The target is a GGDEF domain-containing protein from Liquorilactobacillus nagelii: MMIDLDNFKRVNDQFGHLEGNHLLQAFAKKLRLYFEVRYHEKVRVFRFGGEEFCIVLKGVTIDDAYATIWEFEELLKKEDYLTTGGQSVVISFSGGIARADPENNIHEAIRNADAAVYLAKSNGRAQIICPDCSID

The starting design is a 67-residue minibinder: SRRERYREKLERFGDIADELFKEAAKKSDTKFSFVFIFIPGPEPSDFDADFEILDRIHRELRAFILN

Here is the predicted structure of the unmutated complex.
């Protein structure tokens, strides 16, 4: 069973809120570990809301960041999360990426990343949109 | 509306980041590009503690950007 993180209500409905929280904690832990092992002090993962995440990378190219999050999602799609009841769940998510330079308008970069998230959701979810990337 | 509250949260995040970027530019002759990756959450459950979340983000982002 494949579960899209931006449609998480189905996890809670099917497995209950306790299992849903365990899945989110497992996702957050995997996300943090995957990025921190690779980027060390150049990355910080933020919980932007209860189930919303923002990854900020310092001194990393947008193409490298895109490759990393794309690889992470592909690995996640191939791994099974096992519920406490022994059911196998496969997780996916949508995402958007933008670059910001300190001398530029940071609000524009944030709006661009948010627009990319919306485009990913419109295009069928479970994908990463990077408008400023050279790879697409 | 929830969409409007989400936009306000993004605007406040942008204000925080902009303030910190201006402060970093004063302290350093080395510029860093930053990359933001947003992963959206489920629709309606995330509106209850925006100020506490933004306060935590401000402290953590400050340490990350300025150090």
């Amino acid at each position: 069973m494949m579960i899209d993180l931006d449609n998480f209500k189905r996890v809670n409905d099917q497995f209950g809120h306790l299992e849903g929280n365990h899945l989110l904690q497992a996702f957050a832990k995997k996300l943090r570990l995957y990025f921190e092992v690779r980027y060390h002090e150049k990355v910080r993962v933020f919980r932007f809301g209860g189930e919303e995440f923002c990854i900020v990378l310092k001194g990393v190219t947008i193409d490298d960041a895109y490759a990393t999050i794309w690889e992470f999602e592909e690995l996640l799609k191939k791994e099974d999360y096992l519920t406490t009841g022994g059911q196998s769940v496969v997780i996916s998510f949508s995402g958007g990426i933008a670059r910001a330079d300190p001398e530029n308008n940071i609000h524009e970069a944030i709006r661009n990343a948010d627009a990319a998230v919306y485009l990913a959701k419109s295009n069928g979810r479970a994908q990463i949109i990077c408008p400023d990337c050279s790879i697409d | 509306s929830r969409r409007e509250r989400y936009r306000e949260k993004l605007e406040r995040f942008g204000d925080i980041a902009d303030e910190l970027f201006k402060e970093a530019a004063k302290k350093s002759d080395t510029k860093f590009s930053f990359v933001f990756i947003f992963i959206p959450g489920p629709e309606p459950s995330d509106f209850d503690a925006d100020f506490e979340i933004l306060d935590r983000i401000h402290r953590e982002l400050r340490a990350f950007i300025l150090n």

The site is largely hydrophobic. The binder's single strand, residues 34 to 39, pairs with target strands on both sides, around F53 to L57 and G96 to A100. Binder helix 1 lies across target F48, I106 and I110, and helix 2 covers target R44, F46 and F48. All structures and effects on binding described here are inferred by computation, not observed.

## Step 1: positions 13 and 38

F to W at position 13, with F to M at position 38, is expected to hurt. In helix 1, W13 keeps the phenylalanine's contacts with target F48, C54 and I110. On the strand, M38 trades target I110 for F48, while binder K9 loses its hydrogen bond to the F48 backbone. The original rings may fit this shared patch better.

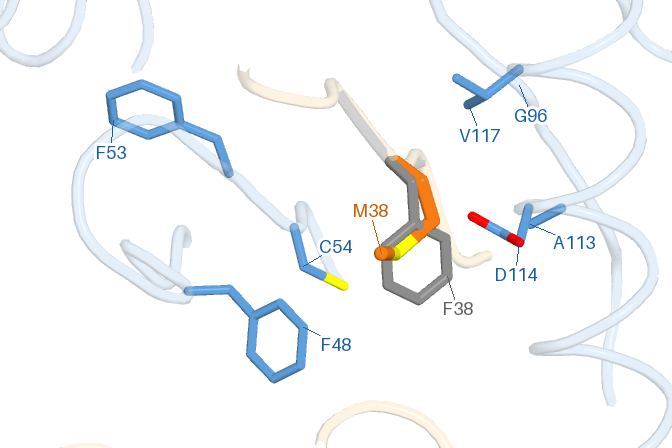
F to M at position 38, with the old side chain gray, the new one orange and target residues, including F48, C54 and A113, blue. Here and below, any dashes link polar atoms that lie close in one sampled model; some don't hold up in repeat predictions, and the text doesn't count them.

## Step 2: positions 40 and 41

Changing P to R at position 40 and G to V at position 41 is expected to hurt. Loop residue P40 rests against target V117 and K121; arginine instead forms a salt bridge with target D114 but brings its positive charge near K121. That repulsion may outweigh the packing that binder V41 adds against target F8, L24, F27 and F53.

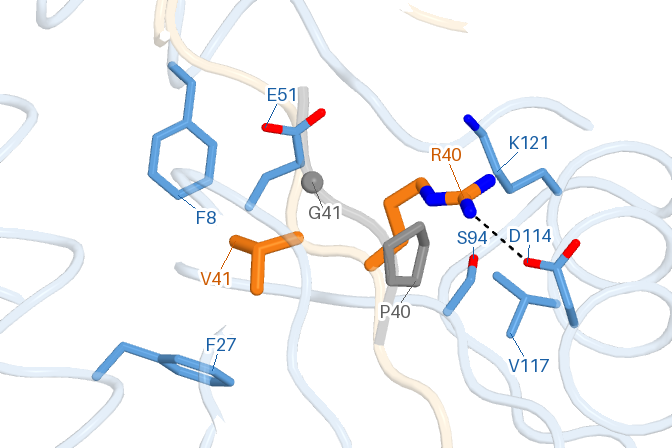
P to R at position 40 and G to V at position 41, with target F8, F27, D114 and K121.

## Step 3: positions 31 and 60

Little change is expected from K to H at position 31 and E to Q at position 60, and neither is kept. Binder H31 gives up the lysine's salt bridge with target E103, while Q60 touches target F46 as the glutamate does. Neither charge appears essential here.

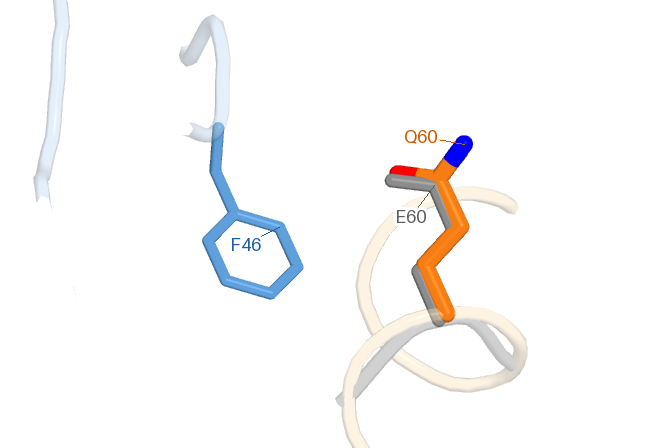
E to Q at position 60, beside target F46.

## Step 4: positions 42 and 64

P to N at position 42 and F to L at position 64 are expected to make no real difference, so the starting design stands. Binder N42 exchanges contact with target F8 for a backbone hydrogen bond to target E51. In helix 2, L64 loses target V43 and L57 but still reaches K42, R44, V56 and K58, suggesting that a smaller hydrophobic group can serve.

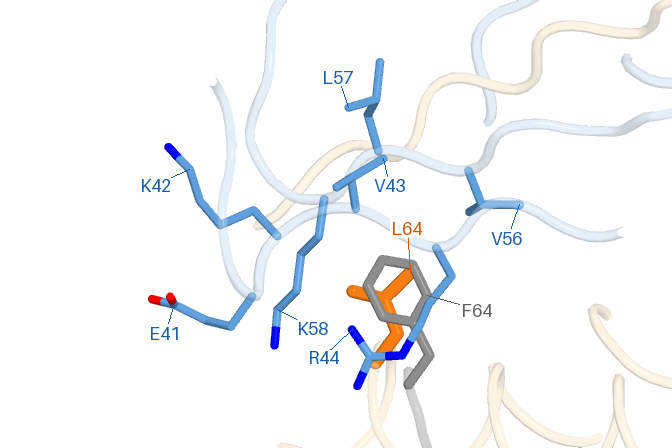
F to L at position 64, among target K42, R44, V56 and K58.

## Step 5: positions 13 and 39

Together, F to Y at position 13 and I to Y at position 39 are expected to hurt. The variant cannot be placed reliably on the target, so its contacts are unknown. Binder F13 normally meets target F48, C54 and I110, and I39 meets target L31 and F93. Such nonpolar surroundings may accept a hydroxyl poorly.

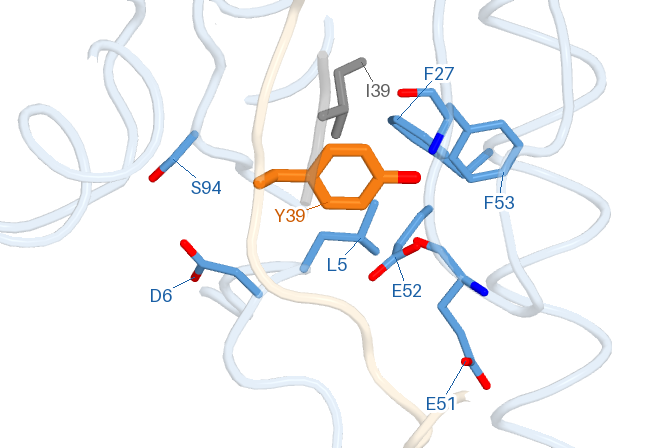
I to Y at position 39, laid onto the earlier design's pose, near target L5, F27 and F53.

## Step 6: positions 9 and 36

K to D at position 9, with F to N at position 36, is expected to hurt badly. No dependable binding arrangement emerges, leaving only the old contacts as clues. Aspartate would put a like charge where binder K9 pairs with target E52, and asparagine would remove a ring that lies against target V56, A100 and I106.

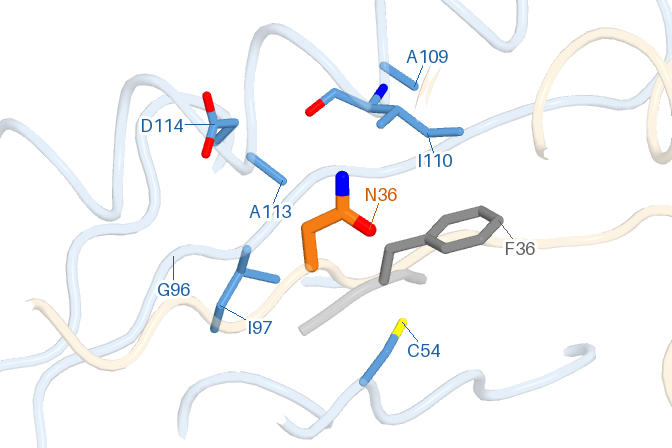
F to N at position 36, laid onto the earlier design's pose, near target C54, I97 and I110.

## Step 7: positions 37 and 60

The combination of I to Y at position 37 and E to R at position 60 is expected to hurt. Binder Y37 keeps target F35 and I55 but leaves L57, I69 and I97 for M1 and I3. Binder S33, V35 and F38 lose backbone hydrogen bonds, as though the ring disturbs strand pairing. In helix 2, R60 bonds to the backbone of target V45 but approaches the positive R44.

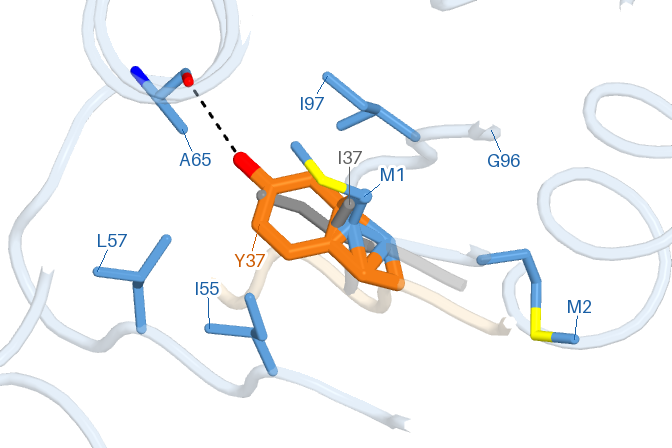
I to Y at position 37, with target M1, I55, L57 and I97.

## Step 8: positions 36 and 57

Mutating F to Y at position 36 and I to V at position 57 is expected to hurt. Binder Y36 keeps its strand pairing but loses target I106, and the shorter V57 in helix 2 retains target F46 but no longer reaches F48. Thinner hydrophobic packing is a plausible cause.

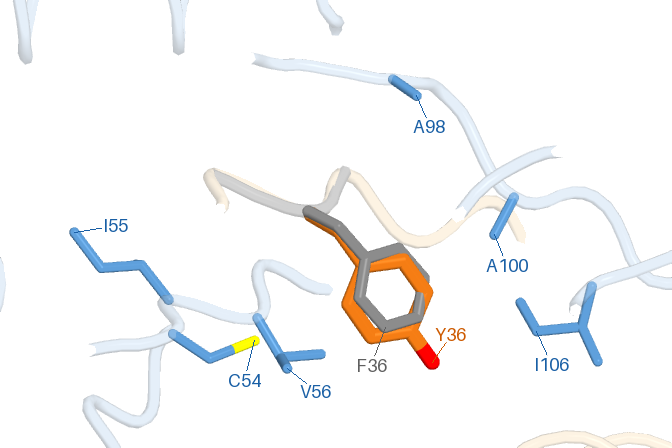
F to Y at position 36, with target V56, A100 and I106.

## Step 9: positions 38 and 41

F to A at position 38, alongside G to V at position 41, is expected to hurt. The binder shifts: residue 38 leaves target C54, G96, I110 and A113 and pairs with target I3 to L5 instead. Binder V41 only grazes the target. The missing ring may be what holds the strand in place.

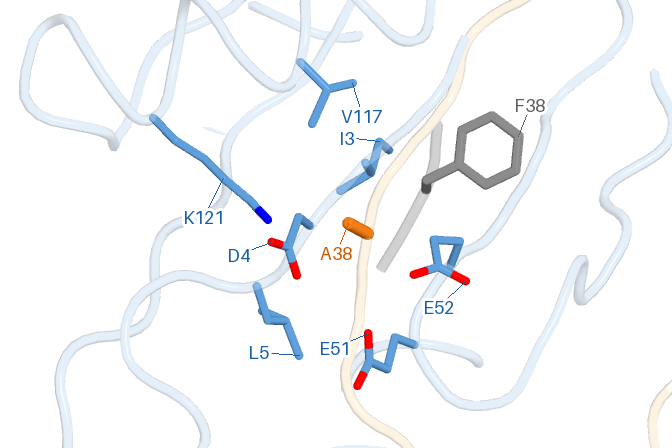
F to A at position 38, with the old binder laid onto the new pose, near target I3, D4 and L5.

## Step 10: positions 42 and 43

P to Y at position 42, with E to L at position 43, is expected to help, and both mutations are carried forward. Where the proline touches target F8, Y42 lies against target D6 and N7. Binder E43 has no stable contact, whereas L43 leans on target E51, and both new residues hydrogen-bond to E51 through their backbones. Removing a negative charge near that glutamate may let the loop settle.

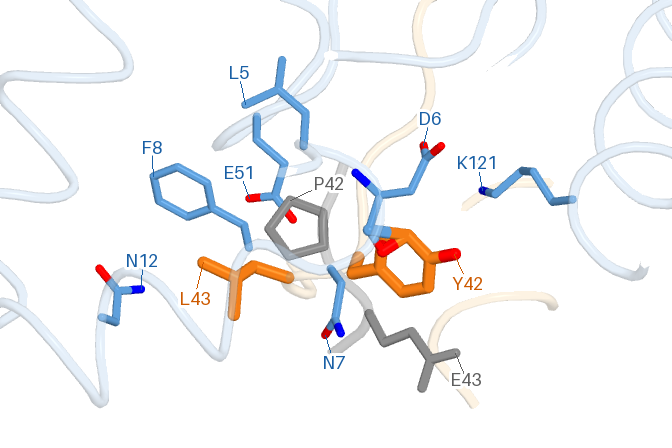
P to Y at position 42 and E to L at position 43, with target D6, N7, F8 and E51.

## Step 11: positions 17 and 35

Against the new best design so far, A to L at position 17 and V to I at position 35 are expected to hurt. Binder L17 now presses on target I106, and I35 adds target T61 and R99. However, binder D18 and F36 lose I106, and binder R3 loses its salt bridge with target D114. The extra bulk may displace useful contacts.

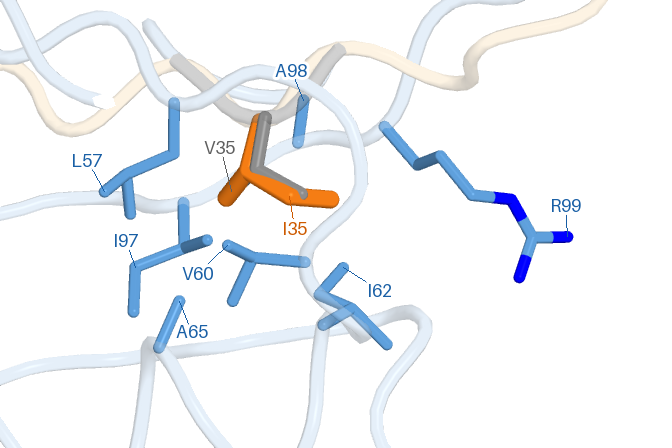
V to I at position 35, among target L57, I62, A65 and R99.

## Step 12: positions 6 and 18

Y to F at position 6 and D to F at position 18, both in helix 1, are expected to hurt considerably. Binder F6 keeps target E52 but loses F48, while F18 adds target H107 to the existing I106 contact. Binder K9 also loses its hydrogen bond to F48, and L10 its packing there, so a looser hold on this target residue may explain the result.

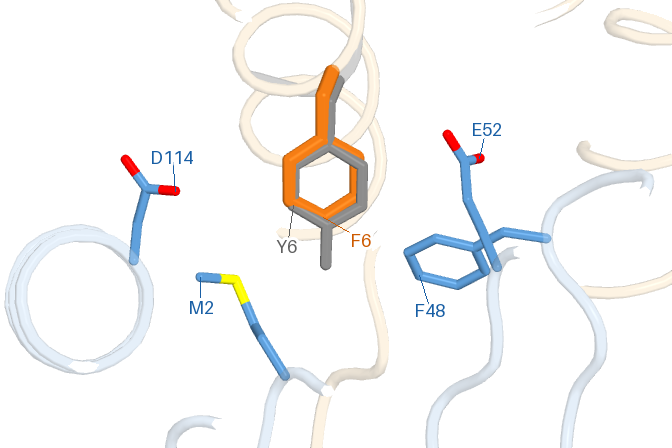
Y to F at position 6, with target F48, E52 and D114.

## Step 13: positions 21 and 61

Changing F to W at position 21 and L to Y at position 61 is expected to hurt greatly. In helix 1, W21 keeps target P102 and I106 but loses A100 and D101. In helix 2, Y61 meets target F46 and V56 just as leucine does. Binder Y6 also loses target F48. Crowding is possible, but the contacts do not clearly explain so large an effect.

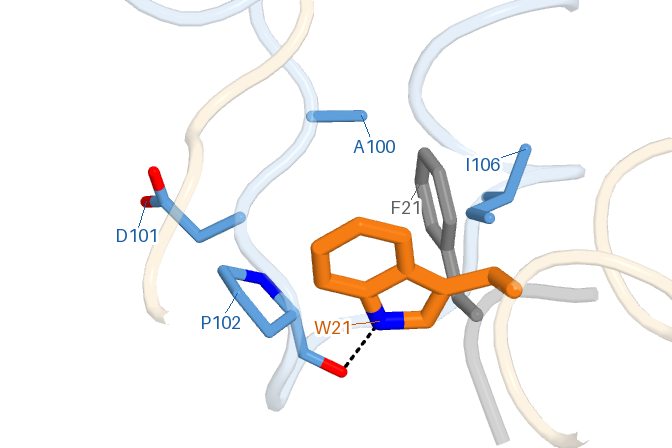
F to W at position 21, with target A100, D101, P102 and I106.

## Step 14: positions 15 and 43

D to P at position 15, paired with L to M at position 43, is expected to hurt badly. Binder D15 hydrogen-bonds to target H107 through both backbone and side chain, while proline merely touches it and may also distort helix 1. Binder M43 keeps target E51 and adds F8, making proline the likelier cause, though it is not tested alone.

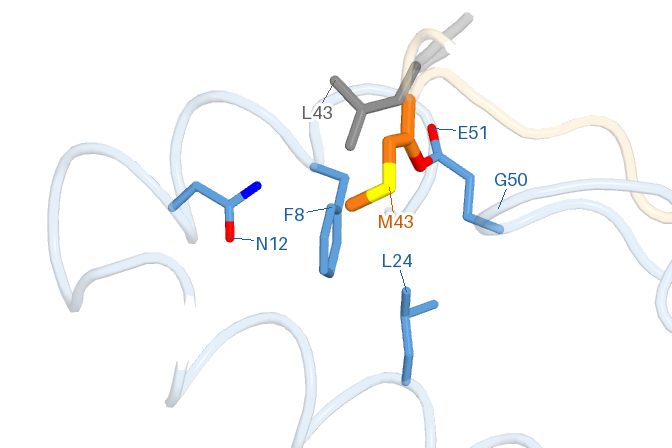
L to M at position 43, with target F8, G50 and E51.

## Step 15: positions 33 and 47

Together, S to P at position 33 and F to E at position 47 are expected to help, and they join the best design so far. Binder P33 keeps the backbone bond to target G59 and adds contact with target R99. Nearby, binder K31 also bonds to G59, and F32 moves from target K58 to D101 and P102. Proline may steady the entry to the strand. Binder residue 47 has no stable target contact either way, so any contribution is probably indirect.

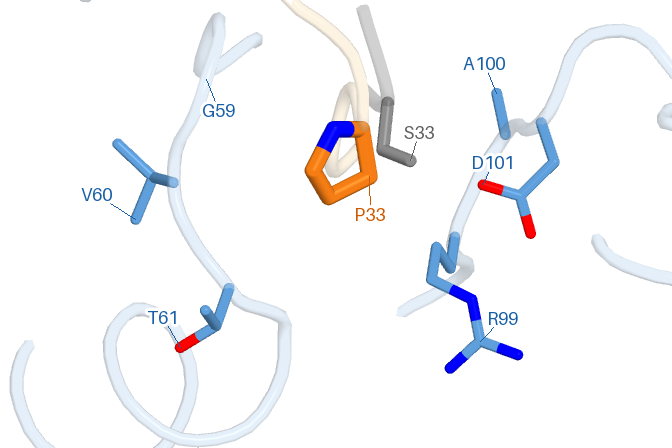
S to P at position 33, with target G59, V60 and R99.

## Step 16: positions 11 and 21

Mutating E to F at position 11 and F to L at position 21 is expected to help, and both are kept. Binder residue 11 trades a salt bridge with target R111 for packing against target H107, which binder D15 now also rests on. Binder F21 by this stage touches only target A100, whereas L21 reaches I106 too. Helix 1 may sit more snugly as a result.

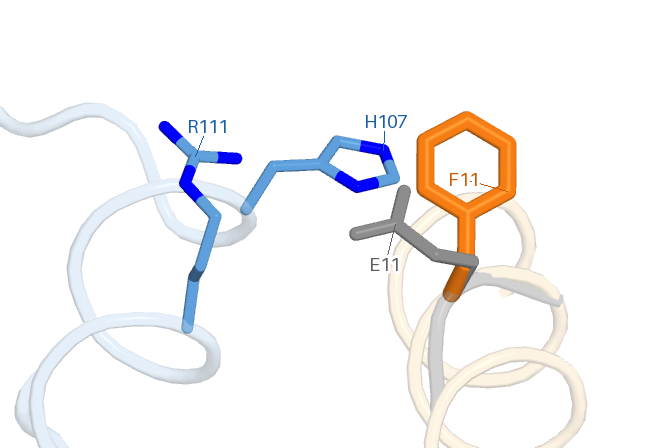
E to F at position 11, with target H107 and R111.

## Step 17: positions 21 and 63

L to F at position 21, with A to D at position 63, is expected to hurt. The restored phenylalanine loses target I106, and binder G14 loses its hydrogen bond to target H107. Binder D63 gains a salt bridge with target R44 where alanine has no steady contact, apparently without compensating. This fits a preference for leucine at 21, although no step isolates it.

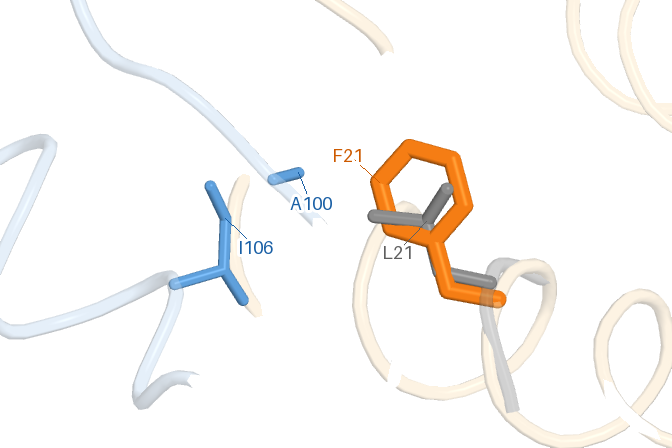
L to F at position 21, with target A100 and I106.

## Step 18: positions 9 and 53

K to A at position 9 and I to R at position 53 are expected to hurt severely. Binder A9 still touches target F48 but loses both the hydrogen bond to its backbone and the salt bridge with target E52. In helix 2, I53 sits against F48, which arginine hardly reaches. Both helices thus seem to lose their grip on the same target loop.

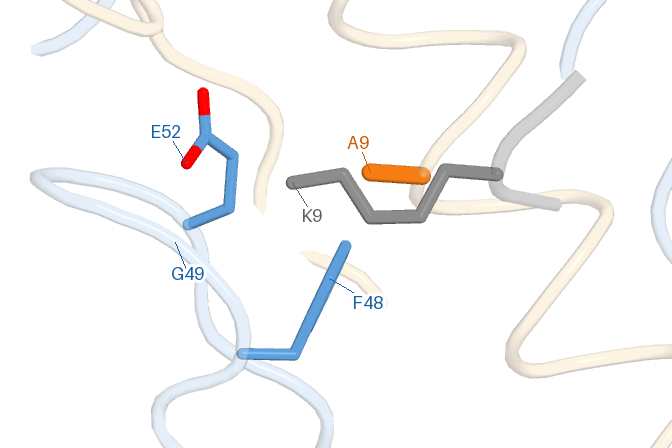
K to A at position 9, with target F48, G49 and E52.

## Step 19: positions 40 and 60

Combining P to R at position 40 with E to R at position 60 is expected to hurt greatly. Binder R40 again pairs with target D114 while approaching K121. Binder E60 now has a salt bridge with target R44, which arginine replaces with a meeting of like charges. Repulsion at both places is plausible and agrees with steps 2 and 7.

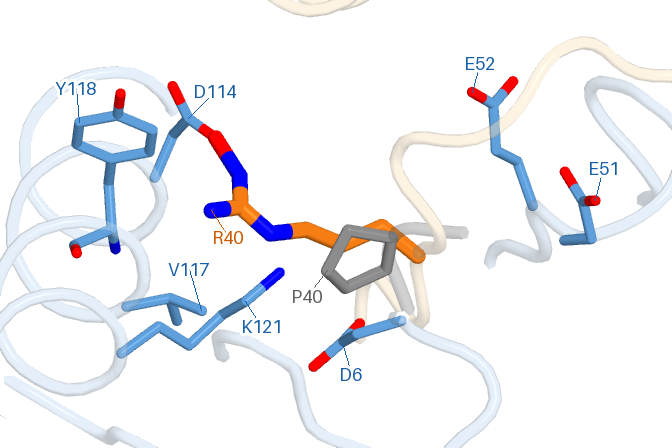
P to R at position 40, with target D114, V117 and K121.

## The resulting design

The best design overall comes from step 16: SRRERYREKLFRFGDIADELLKEAAKKSDTKFPFVFIFIPGYLPSDEDADFEILDRIHRELRAFILN

It carries E to F at position 11, F to L at position 21, S to P at position 33, P to Y at position 42, E to L at position 43 and F to E at position 47. Together these are expected to help greatly relative to the start, and the interface is predicted with confidence. They enter in pairs, so none can be credited alone.

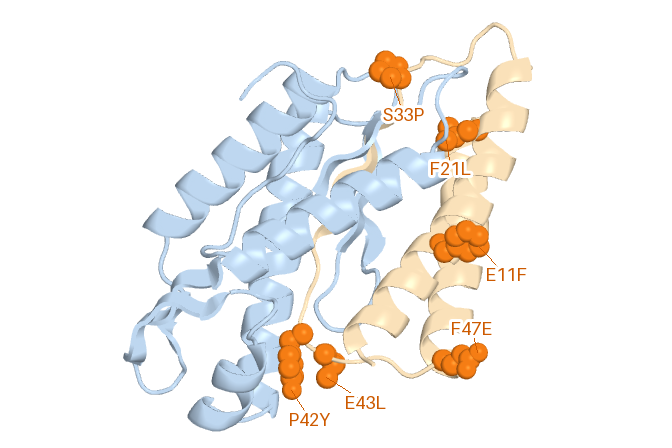
The final complex, with the target pale blue, the binder pale orange and side chains that differ from the start as orange spheres.

## What this target wants

The predictions favor a hydrophobic binder strand, F34 to I39, paired with the target on both sides. It does best with phenylalanine at 36 and 38 and the branched V35, I37 and I39 between and around them. Variants that add bulk or polarity here, or remove a ring, all fare worse, though always alongside a second mutation.

Around target F48, the predictions favor binder Y6, L10, F13, I53 and I57, with lysine at 9 to pair with target E52. Near target I106 and H107, they favor phenylalanine at binder position 11, a hydrogen-bonding aspartate at 15 and leucine rather than an aromatic ring at 21. In the binder's loops, they favor proline at 33 and 40, and tyrosine and leucine at 42 and 43.

They disfavor proline at binder position 15, lost contact with target F48, and arginine at binder positions 40 and 60, where it faces target K121 and R44. Added contacts offer little predicted benefit when they come at the cost of strand pairing or existing hydrophobic packing.